# An antibody Fv against a bacterial SH3 domain-containing protein

The Fv covered a surface made mostly of loops on its target, a bacterial SH3 domain-containing protein. The patch brought together a threonine- and histidine-rich stretch near the N terminus, a run of valines, and adjoining strand residues.

Target: MQALITTAHHTDYPNPIAFRAGERVSIGHEDDEFPCWVRTLTADGNEGWAPLSLLTLAAEGEALAQQDYTARELDVVVGERVRVERELAGWLWAHNEAGQSGWIPASAIAPVS

Starting Fv: VH: QVQLQESGPGLVKPSETLSLTCTVSGFSVSSSNWHWVRQAPGKGLEWLGVIFGDGVTVYNTPFTSRLTISVDTSKNQFSLKLSSVTAADTAVYYCARQLKSGDLHWGQGTLVTVSS VL: EIVLTQSPDFQSVTPKEKVTITCRASQSVSRYLHWYQQKPDQSPKLLIKHASTLESGIPSRFSGSGSGTDFTLTINSLEAEDAATYYCQQDLTFPFTFGQGTKLEIK

Co-folded model of the target and the binder:
């Protein structure tokens, strides 16, 4: 789905968490407002939010990743065109024309004309 | 180098339509977003609106009933029409290209005076 | 609509002095604030983009700082050629808006 950016978005998070399918991660609490996201700690010591749907609970506080994932966000400016691939809990996985991809808030787009 | 040149009548009568054209050189008008901004004499800058490369427009709220921005790809131009003008519409009108970083590259501007 | 309020409206300054101009947004604009210089009968010229990034070709005596709602343009050692009107502008979201301007004159 093609979309037009109507509100800019910038991230100062230079090292977003990531994991691969089959990787064991530690998990904490779910987000109270958005329970489909869970606090996740990867083996390299990095920490961030990940979709609970990508994780299979193992031991208490631990899970196995079912898919590759990154919390990387995409910087966008007003008037930019992006291709939206999927939506999770108010965030969109989007691709810009330069071939970069990442999460943007759903509030960054207007209805496609 | 990309160049923007505003053109049109310097004098427009009240109640008539102000019509301006921005001629784009060195870049395709269909490949960028194009803005109009104006400045009344001795006053600040006022954003009027934008036309996107695909023809979608967004207008500043006070102008939604009077403003039309359009593109002519065959002439590599984009245009402004502002209907029902009054003396309050006397201003220097600038066209501008939106750069990929989001910021604007401005033309030199053209004064339009609304007077009987 | 996001209102940008500049301070001061006008300042008469002596060459070599440090000049500070502020811009306050009515709501957060994150880093999406730009500074322009405009001399009489000229189009606005971009000085600083995204709050703090100096535009290519602009003298290093110009700097910008801030984020969110409070922003500052600084001229560290004023030159006579810096007499102009300065505007802040936001492009976080439509409509794009400008501050009312700050006019600098040389004493």
């Amino acid at each position: 789905m093609q979309a037009l950016i109507t509100t800019a978005h910038h991230t100062d998070y230079p090292n977003p968490i990531a994991f691969r399918a089959g990787e064991r991660v530690s998990i904490g609490h779910e987000d109270d407002e958005f329970p489909c996201w869970v606090r996740t700690l990867t083996a390299d010591g990095n920490e961030g939010w990940a979709p609970l749907s990508l994780l299979t609970l193992a031991a208490e506080g631990e899970a196995l990743a079912q898919q590759d994932y990154t919390a990387r966000e995409l910087d966008v400016v007003v008037g930019e065109r992006v291709r939206v691939e999927r939506e999770l809990a108010g965030w969109l996985w989007a691709h810009n024309e330069a071939g970069q991809s990442g999460w943007i808030p759903a509030s960054a787009i207007a209805p496609v004309s | 180098q990309v160049q923007l040149q505003e053109s049109g009548p310097g004098l427009v009568k009240p109640s008539e339509t102000l019509s301006l054209t921005c001629t784009v050189s060195g870049f395709s008008v269909s490949s960028s977003n194009w803005h109009w901004v104006r400045q009344a004499p001795g006053k600040g800058l006022e954003w009027l609106g934008v036309i996107f490369g695909d023809g979608v427009t967004v207008y500043n709220t006070p102008f939604t009933s009077r403003l039309t921005i359009s593109v002519d790809t065959s002439k590599n131009q984009f245009s402004l029409k502002l209907s029902s003008v009054t003396a309050a519409d006397t201003a220097v009108y600038y066209c501008a290209r939106q750069l990929k970083s989001g910021d604007l590259h401005w033309g030199q501007g053209t004064l339009v005076t609304v007077s009987s | 609509e996001i209102v940008l309020t500049q301070s001061p409206d006008f300042q008469s300054v002596t060459p070599k002095e440090k000049v500070t101009i502020t811009c306050r947004a009515s709501q957060s604009v994150s880093r999406y604030l730009h500074w322009y210089q405009q001399k009489p009968d000229q189009s606005p010229k971009l000085l600083i983009k995204h709050a703090s990034t100096l535009e290519s070709g602009i003298p290093s005596r110009f700097s910008g700082s801030g984020s969110g709602t409070d922003f500052t343009l600084t001229i560290n050692s004023l030159e006579a050629e810096d007499a102009a009107t300065y505007y802040c502008q936001q492009d976080l979201t439509f409509p794009f808006t400008f501050g009312q301007g700050t006019k600098l004159e040389i004493k």

All structures and binding outcomes here were computed, not measured. HC and LC mark the binder's heavy and light chains, and numbering runs sequentially along each chain.

## CDR-L3 and CDR-H3 at the target's loops

LC p.Leu92Tyr replaced a CDR-L3 leucine that lay against target Thr7 and Ala8 and shared a backbone hydrogen bond with the latter. The swap was predicted to tighten binding, and this variant became the template, the design on which further swaps were made. Tyrosine kept those contacts, perhaps covering the loop more broadly. LC Phe94 also reached target Val112, while LC Arg31 and Tyr32 lost their hydrogen bonds to target His10.

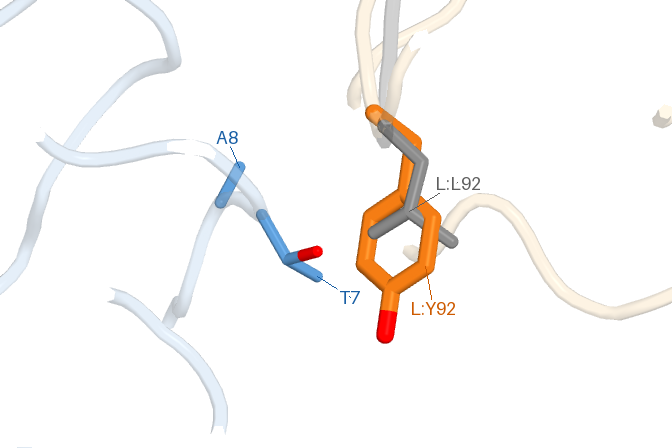
LC p.Leu92Tyr beside target Thr7 and Ala8, with the old side chain gray, the new one orange and target residues blue. In every panel, a dashed line is a polar contact in that particular model; some don't hold up in repeat predictions, and the text doesn't count them.

HC p.Ser101Tyr enlarged a CDR-H3 serine that grazed target Val77. In the model, this variant engaged the target less strongly than the template did. The ring made no closer contact, and a new salt bridge from LC Arg31 to target Asp75 evidently did not compensate.

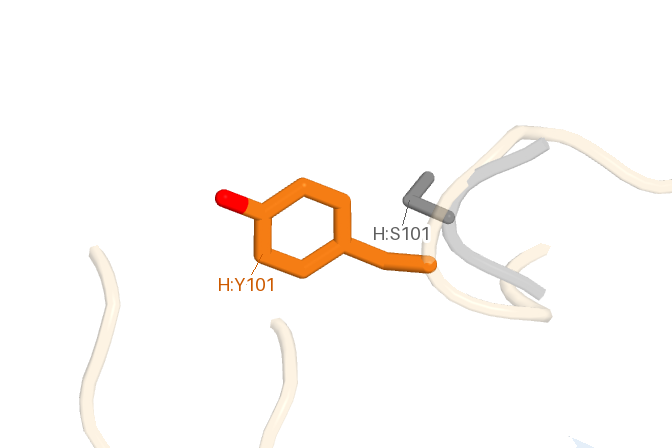
HC p.Ser101Tyr, with no target residue near enough to draw.

HC p.Ser101Val put a smaller, branched side chain at the same spot beside target Val77. It was dropped for weaker predicted binding. Contact remained marginal and did not explain the loss, though both results suggested a preference for something small and polar.

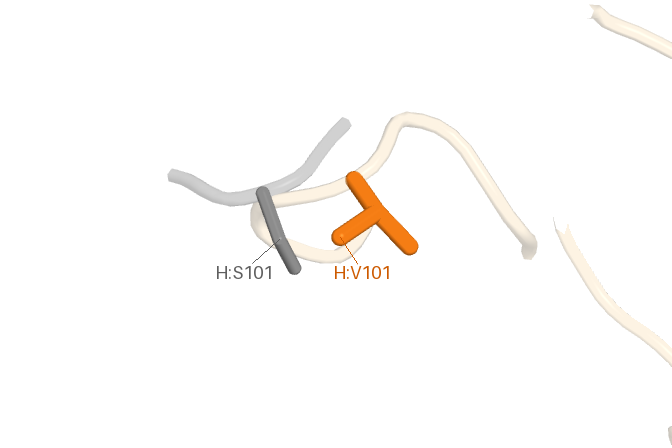
HC p.Ser101Val, with no target residue near enough to draw.

LC p.Tyr92Phe and LC p.Phe96Trp together altered rings resting on target Thr7 and Ala8, and on target Val78, respectively. Computed engagement fell relative to the template. The complex could not be placed reliably, so the missing hydroxyl and the bulkier indole both remained suspects.

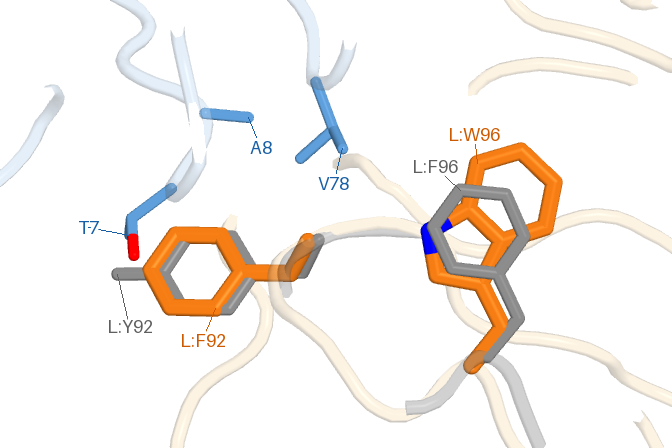
LC p.Tyr92Phe and LC p.Phe96Trp with target Thr7, Ala8 and Val78.

LC p.Phe94Ile removed a ring that lay across target Val78 and Val112. The binder was predicted to hold about as tightly, and the template stayed. Isoleucine settled against target Thr6 instead, adding a backbone hydrogen bond, while HC Val58 lost touch with target Val112. The gains and losses apparently cancelled.

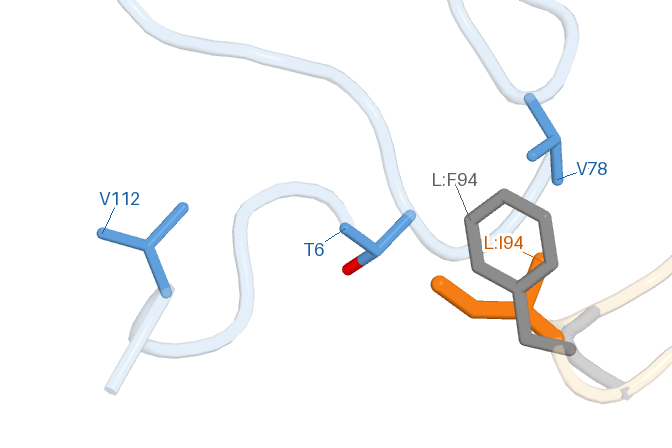
LC p.Phe94Ile with target Thr6, Val78 and Val112.

## CDR-L1 at the histidines, CDR-H2 at the strands

LC p.Tyr32Phe trimmed a CDR-L1 tyrosine that covered target Ala8, His9 and His10 and hydrogen-bonded to the target backbone at His9 and Val76. The modelled variant engaged more strongly than the template and replaced it. Phenylalanine kept the packing without the hydrogen bonds, so the hydroxyl may not have repaid the cost of stripping away its water.

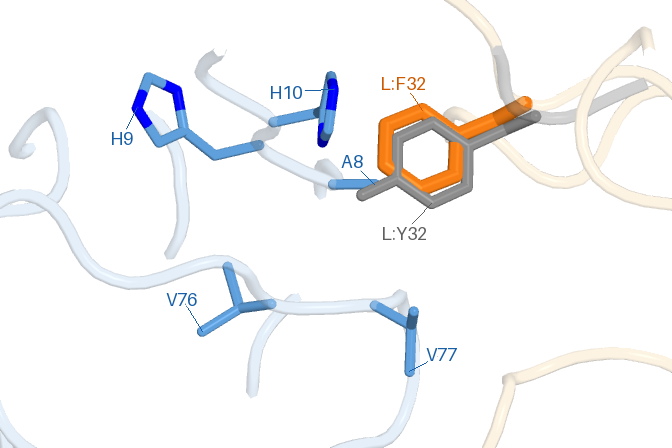
LC p.Tyr32Phe with target Ala8, His9, His10, Val76 and Val77.

HC p.Asp54Asn neutralized a CDR-H2 aspartate that formed a salt bridge with target Arg81. It was dropped, with far worse predicted binding. No dependable pose emerged, but since asparagine is nearly the same size, the lost charge was the likely cause.

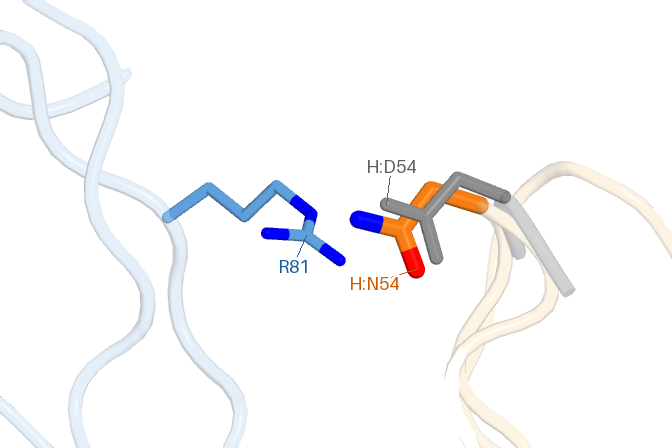
HC p.Asp54Asn, laid onto the earlier design's pose, beside target Arg81.

HC p.Val58Arg and LC p.Arg31Lys changed residues leaning on target Val112 and His10, respectively. Their computed effect was reduced engagement. The lysine still met target His10, but HC Arg58 only brushed target Thr6 and Ala110, and LC Phe94 traded target Val112 for Thr6. Uncovering that valine may have hurt, although neither swap was tested alone.

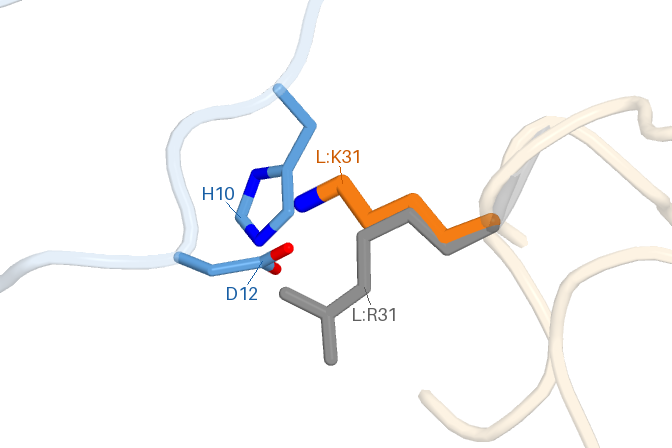
LC p.Arg31Lys with target His10 and Asp12.

## The valine patch and its surroundings

LC p.Phe94Glu put a carboxylate in place of the ring on target Val78 and Val112. This was predicted to loosen binding. Glutamate retained only target Val78, and HC Val58 also parted from target Val112. Because isoleucine had been tolerated, the likely problem was a charge among nonpolar side chains.

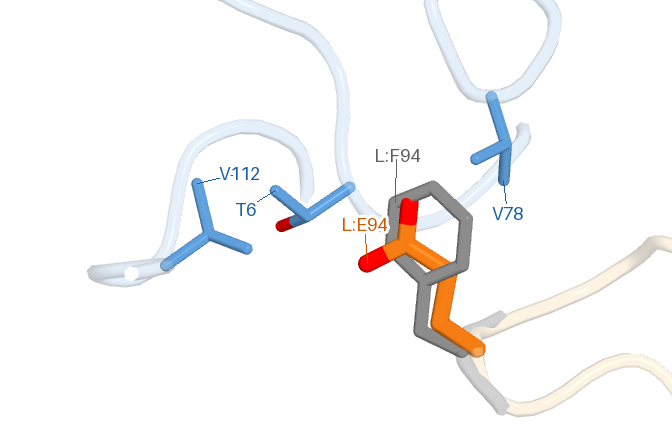
LC p.Phe94Glu with target Thr6, Val78 and Val112.

HC p.Gly102Ile came with LC p.Phe32Asp; the glycine had skimmed target Val77, and the ring had covered target Ala8 through His10. This variant engaged far less strongly than the template in the model, and its placement was uncertain. Losing the ring, crowding CDR-H3, or both could have been responsible.

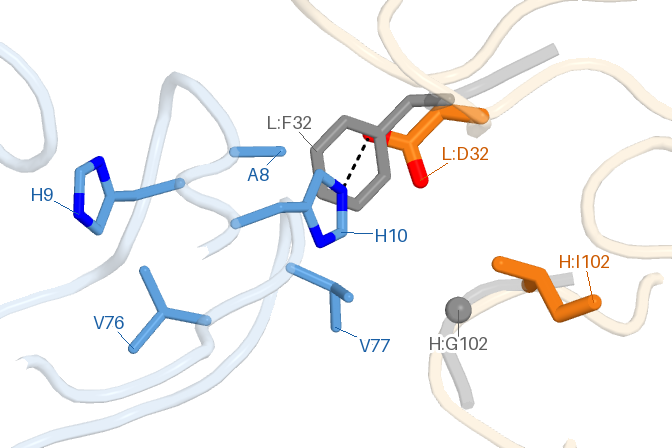
LC p.Phe32Asp and HC p.Gly102Ile with target Ala8, His9, His10, Val76 and Val77.

HC p.Gly53Ile and LC p.Phe94Leu replaced a glycine with no consistent target contact and the ring on target Val78 and Val112. The pair was a keeper, predicted to bind better, and entered the template. Leucine held both valines, while isoleucine just reached target Arg81. A snugger aliphatic fit or a less flexible CDR-H2 might have helped, but the contributions could not be separated.

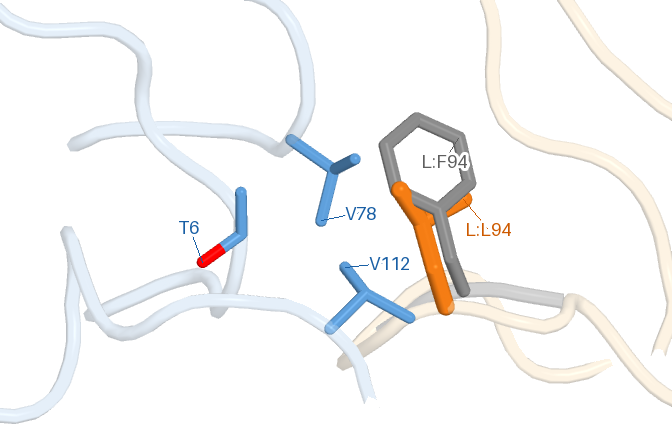
LC p.Phe94Leu with target Thr6, Val78 and Val112.

HC p.Asn33Leu and LC p.Phe32Ser replaced a CDR-H1 amide bonded to the backbone of target Gly79 and the ring over target Ala8 through His10. Computed engagement fell far below the template's, with no trustworthy pose. Leucine's side chain cannot hydrogen-bond and serine offers little packing surface, so either swap could have removed an anchor.

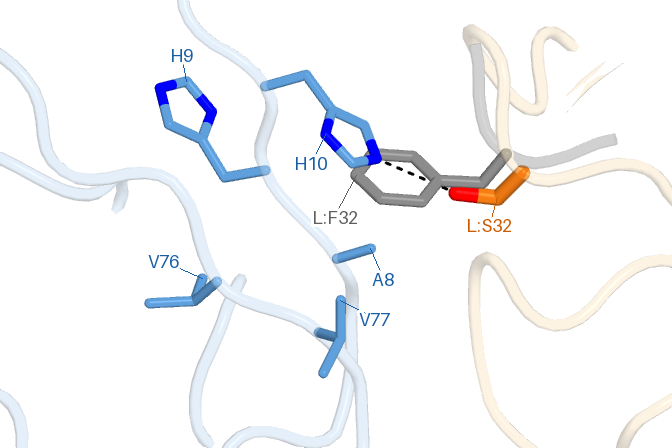
LC p.Phe32Ser with target Ala8, His9, His10, Val76 and Val77.

## CDR-H2 around target Leu4

HC p.Phe52Leu and HC p.Lys100Leu changed a ring seated on target Leu4 and Gly79 and a lysine at the fringe of target Val77. Together they were predicted to leave binding much weaker. HC Leu52 kept target Leu4 but lost Gly79, while HC Leu100 stayed peripheral. That pointed toward the ring, though the lysine's charge may also have mattered.

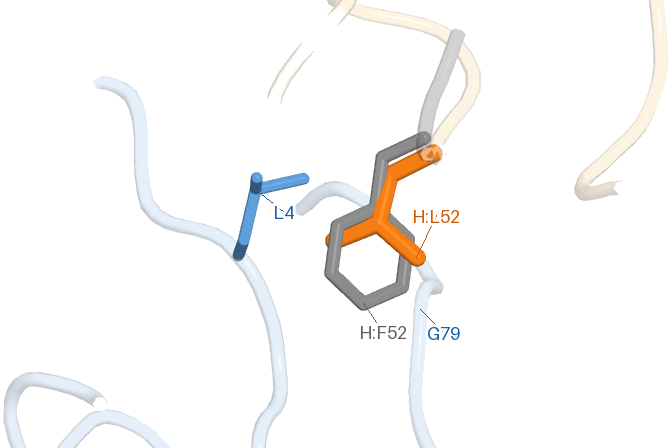
HC p.Phe52Leu with target Leu4 and Gly79.

HC p.Asp54Glu and HC p.Val56Pro altered residues that, in this template, only grazed target Arg81 and Leu4, respectively. The modelled variant engaged more strongly, and both swaps were carried forward. Proline nestled against target Leu4, and the backbone of HC Ile53 gained a hydrogen bond to target Arg81, which the glutamate still only brushed. The pair may have shaped the loop favorably while preserving its charge.

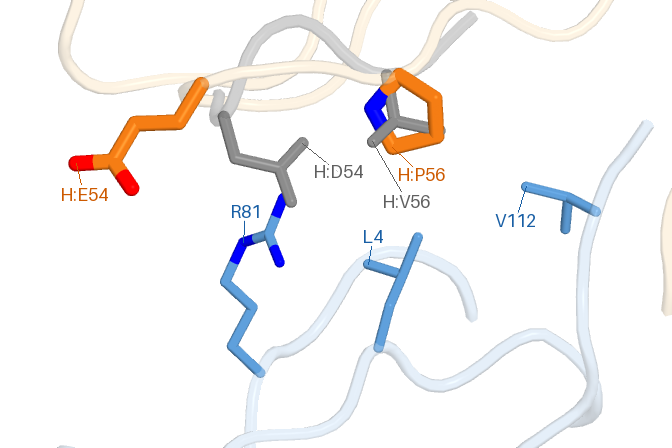
HC p.Val56Pro and HC p.Asp54Glu with target Leu4, Arg81 and Val112.

HC p.Pro56Thr and LC p.Phe32Tyr replaced the proline on target Leu4 and returned a hydroxyl to the ring on target Ala8 through His10. The variant was dropped for far worse predicted binding. Threonine left target Leu4 and merely skimmed Val112, and HC Ile53 lost its backbone bond. HC Glu54 gained a salt bridge to target Arg81 and the tyrosine regained its hydrogen bonds, but these did not suffice. Tyrosine had already fared worse than phenylalanine here, so both swaps plausibly contributed.

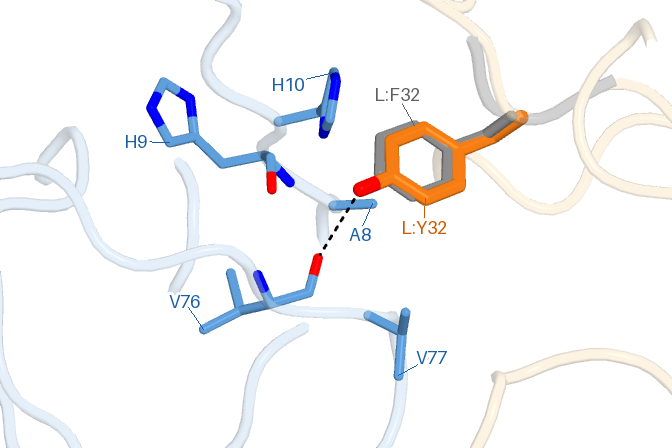
LC p.Phe32Tyr with target Ala8, His9, His10, Val76 and Val77.

## CDR-L3 at the target's threonines

LC p.Thr93Pro replaced a threonine that hydrogen-bonded to the backbone of target Thr6 and both bonded to and rested against target Thr7. Computed engagement was reduced relative to the template. Proline made only glancing contact with target Thr6, Thr7 and Val78, presumably because it has no hydrogen-bond donor.

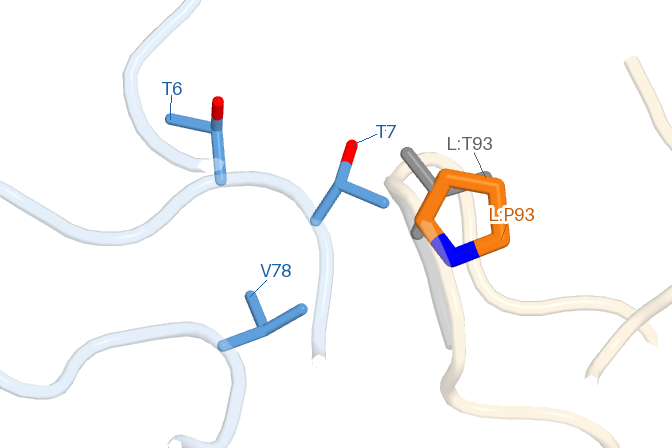
LC p.Thr93Pro with target Thr6, Thr7 and Val78.

LC p.Arg31Lys and LC p.Thr93Val changed the arginine on target His10 and that same threonine. The pair was predicted to bind less tightly than the template. Lysine preserved its contact, but valine lost the hydrogen bonds and sat loosely by target Thr6, Thr7 and Val78. Since valine mimics threonine's shape, the missing hydroxyl was the likelier cause, though the lysine could not be excluded.

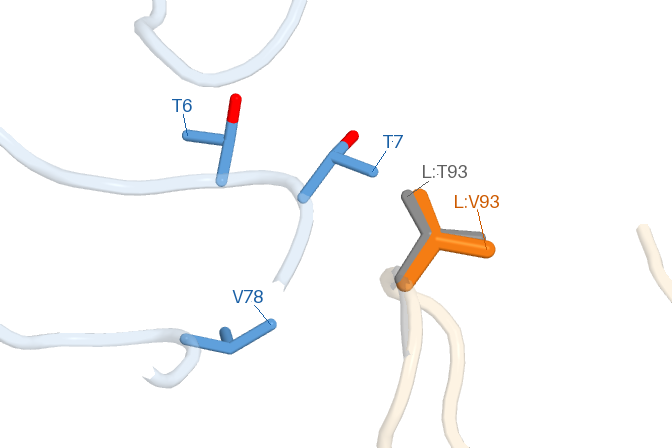
LC p.Thr93Val with target Thr6, Thr7 and Val78.

## The whole interface

The best design carried HC p.Gly53Ile, p.Asp54Glu and p.Val56Pro with LC p.Tyr32Phe, p.Leu92Tyr and p.Phe94Leu. Its predicted binding was far better than the starting Fv's, and its interface was modelled with confidence.

Final Fv: VH: QVQLQESGPGLVKPSETLSLTCTVSGFSVSSSNWHWVRQAPGKGLEWLGVIFIEGPTVYNTPFTSRLTISVDTSKNQFSLKLSSVTAADTAVYYCARQLKSGDLHWGQGTLVTVSS VL: EIVLTQSPDFQSVTPKEKVTITCRASQSVSRFLHWYQQKPDQSPKLLIKHASTLESGIPSRFSGSGSGTDFTLTINSLEAEDAATYYCQQDYTLPFTFGQGTKLEIK

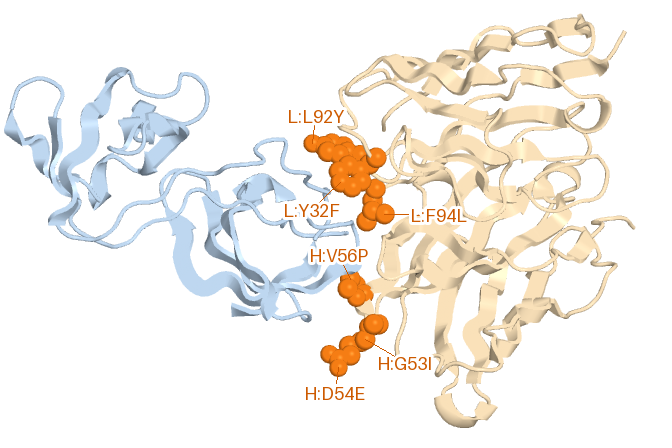
The final complex, with the target pale blue, the binder pale orange and side chains that differ from the start as orange spheres.

Along the target's N-terminal loop, the predictions favored aromatic cover from LC Phe32 and Tyr92, with hydrogen bonds from LC Thr93. Over target Val78 and Val112 they favored nonpolar side chains, supplied by LC Leu94, LC Phe96 and HC Val58. HC Phe52 and Pro56 covered target Leu4, while the amides of HC Asn33 and Gln98 bonded to the target backbone at Gly79 and Val78. Target Arg81 was best met by the backbone of HC Ile53 and Gly55, with an acidic residue nearby at HC position 54, and target Glu97 paired with HC Lys100.

The predictions argued against neutralizing HC position 54, placing an acid at LC position 94, enlarging HC Ser101 or removing the hydrogen bonds of LC Thr93. On the evidence of paired swaps only, they also disfavored losing the rings at LC position 32 and HC position 52. Overall they favored close nonpolar packing around selected polar anchors, and an extra hydrogen bond or salt bridge was no guarantee of better predicted binding.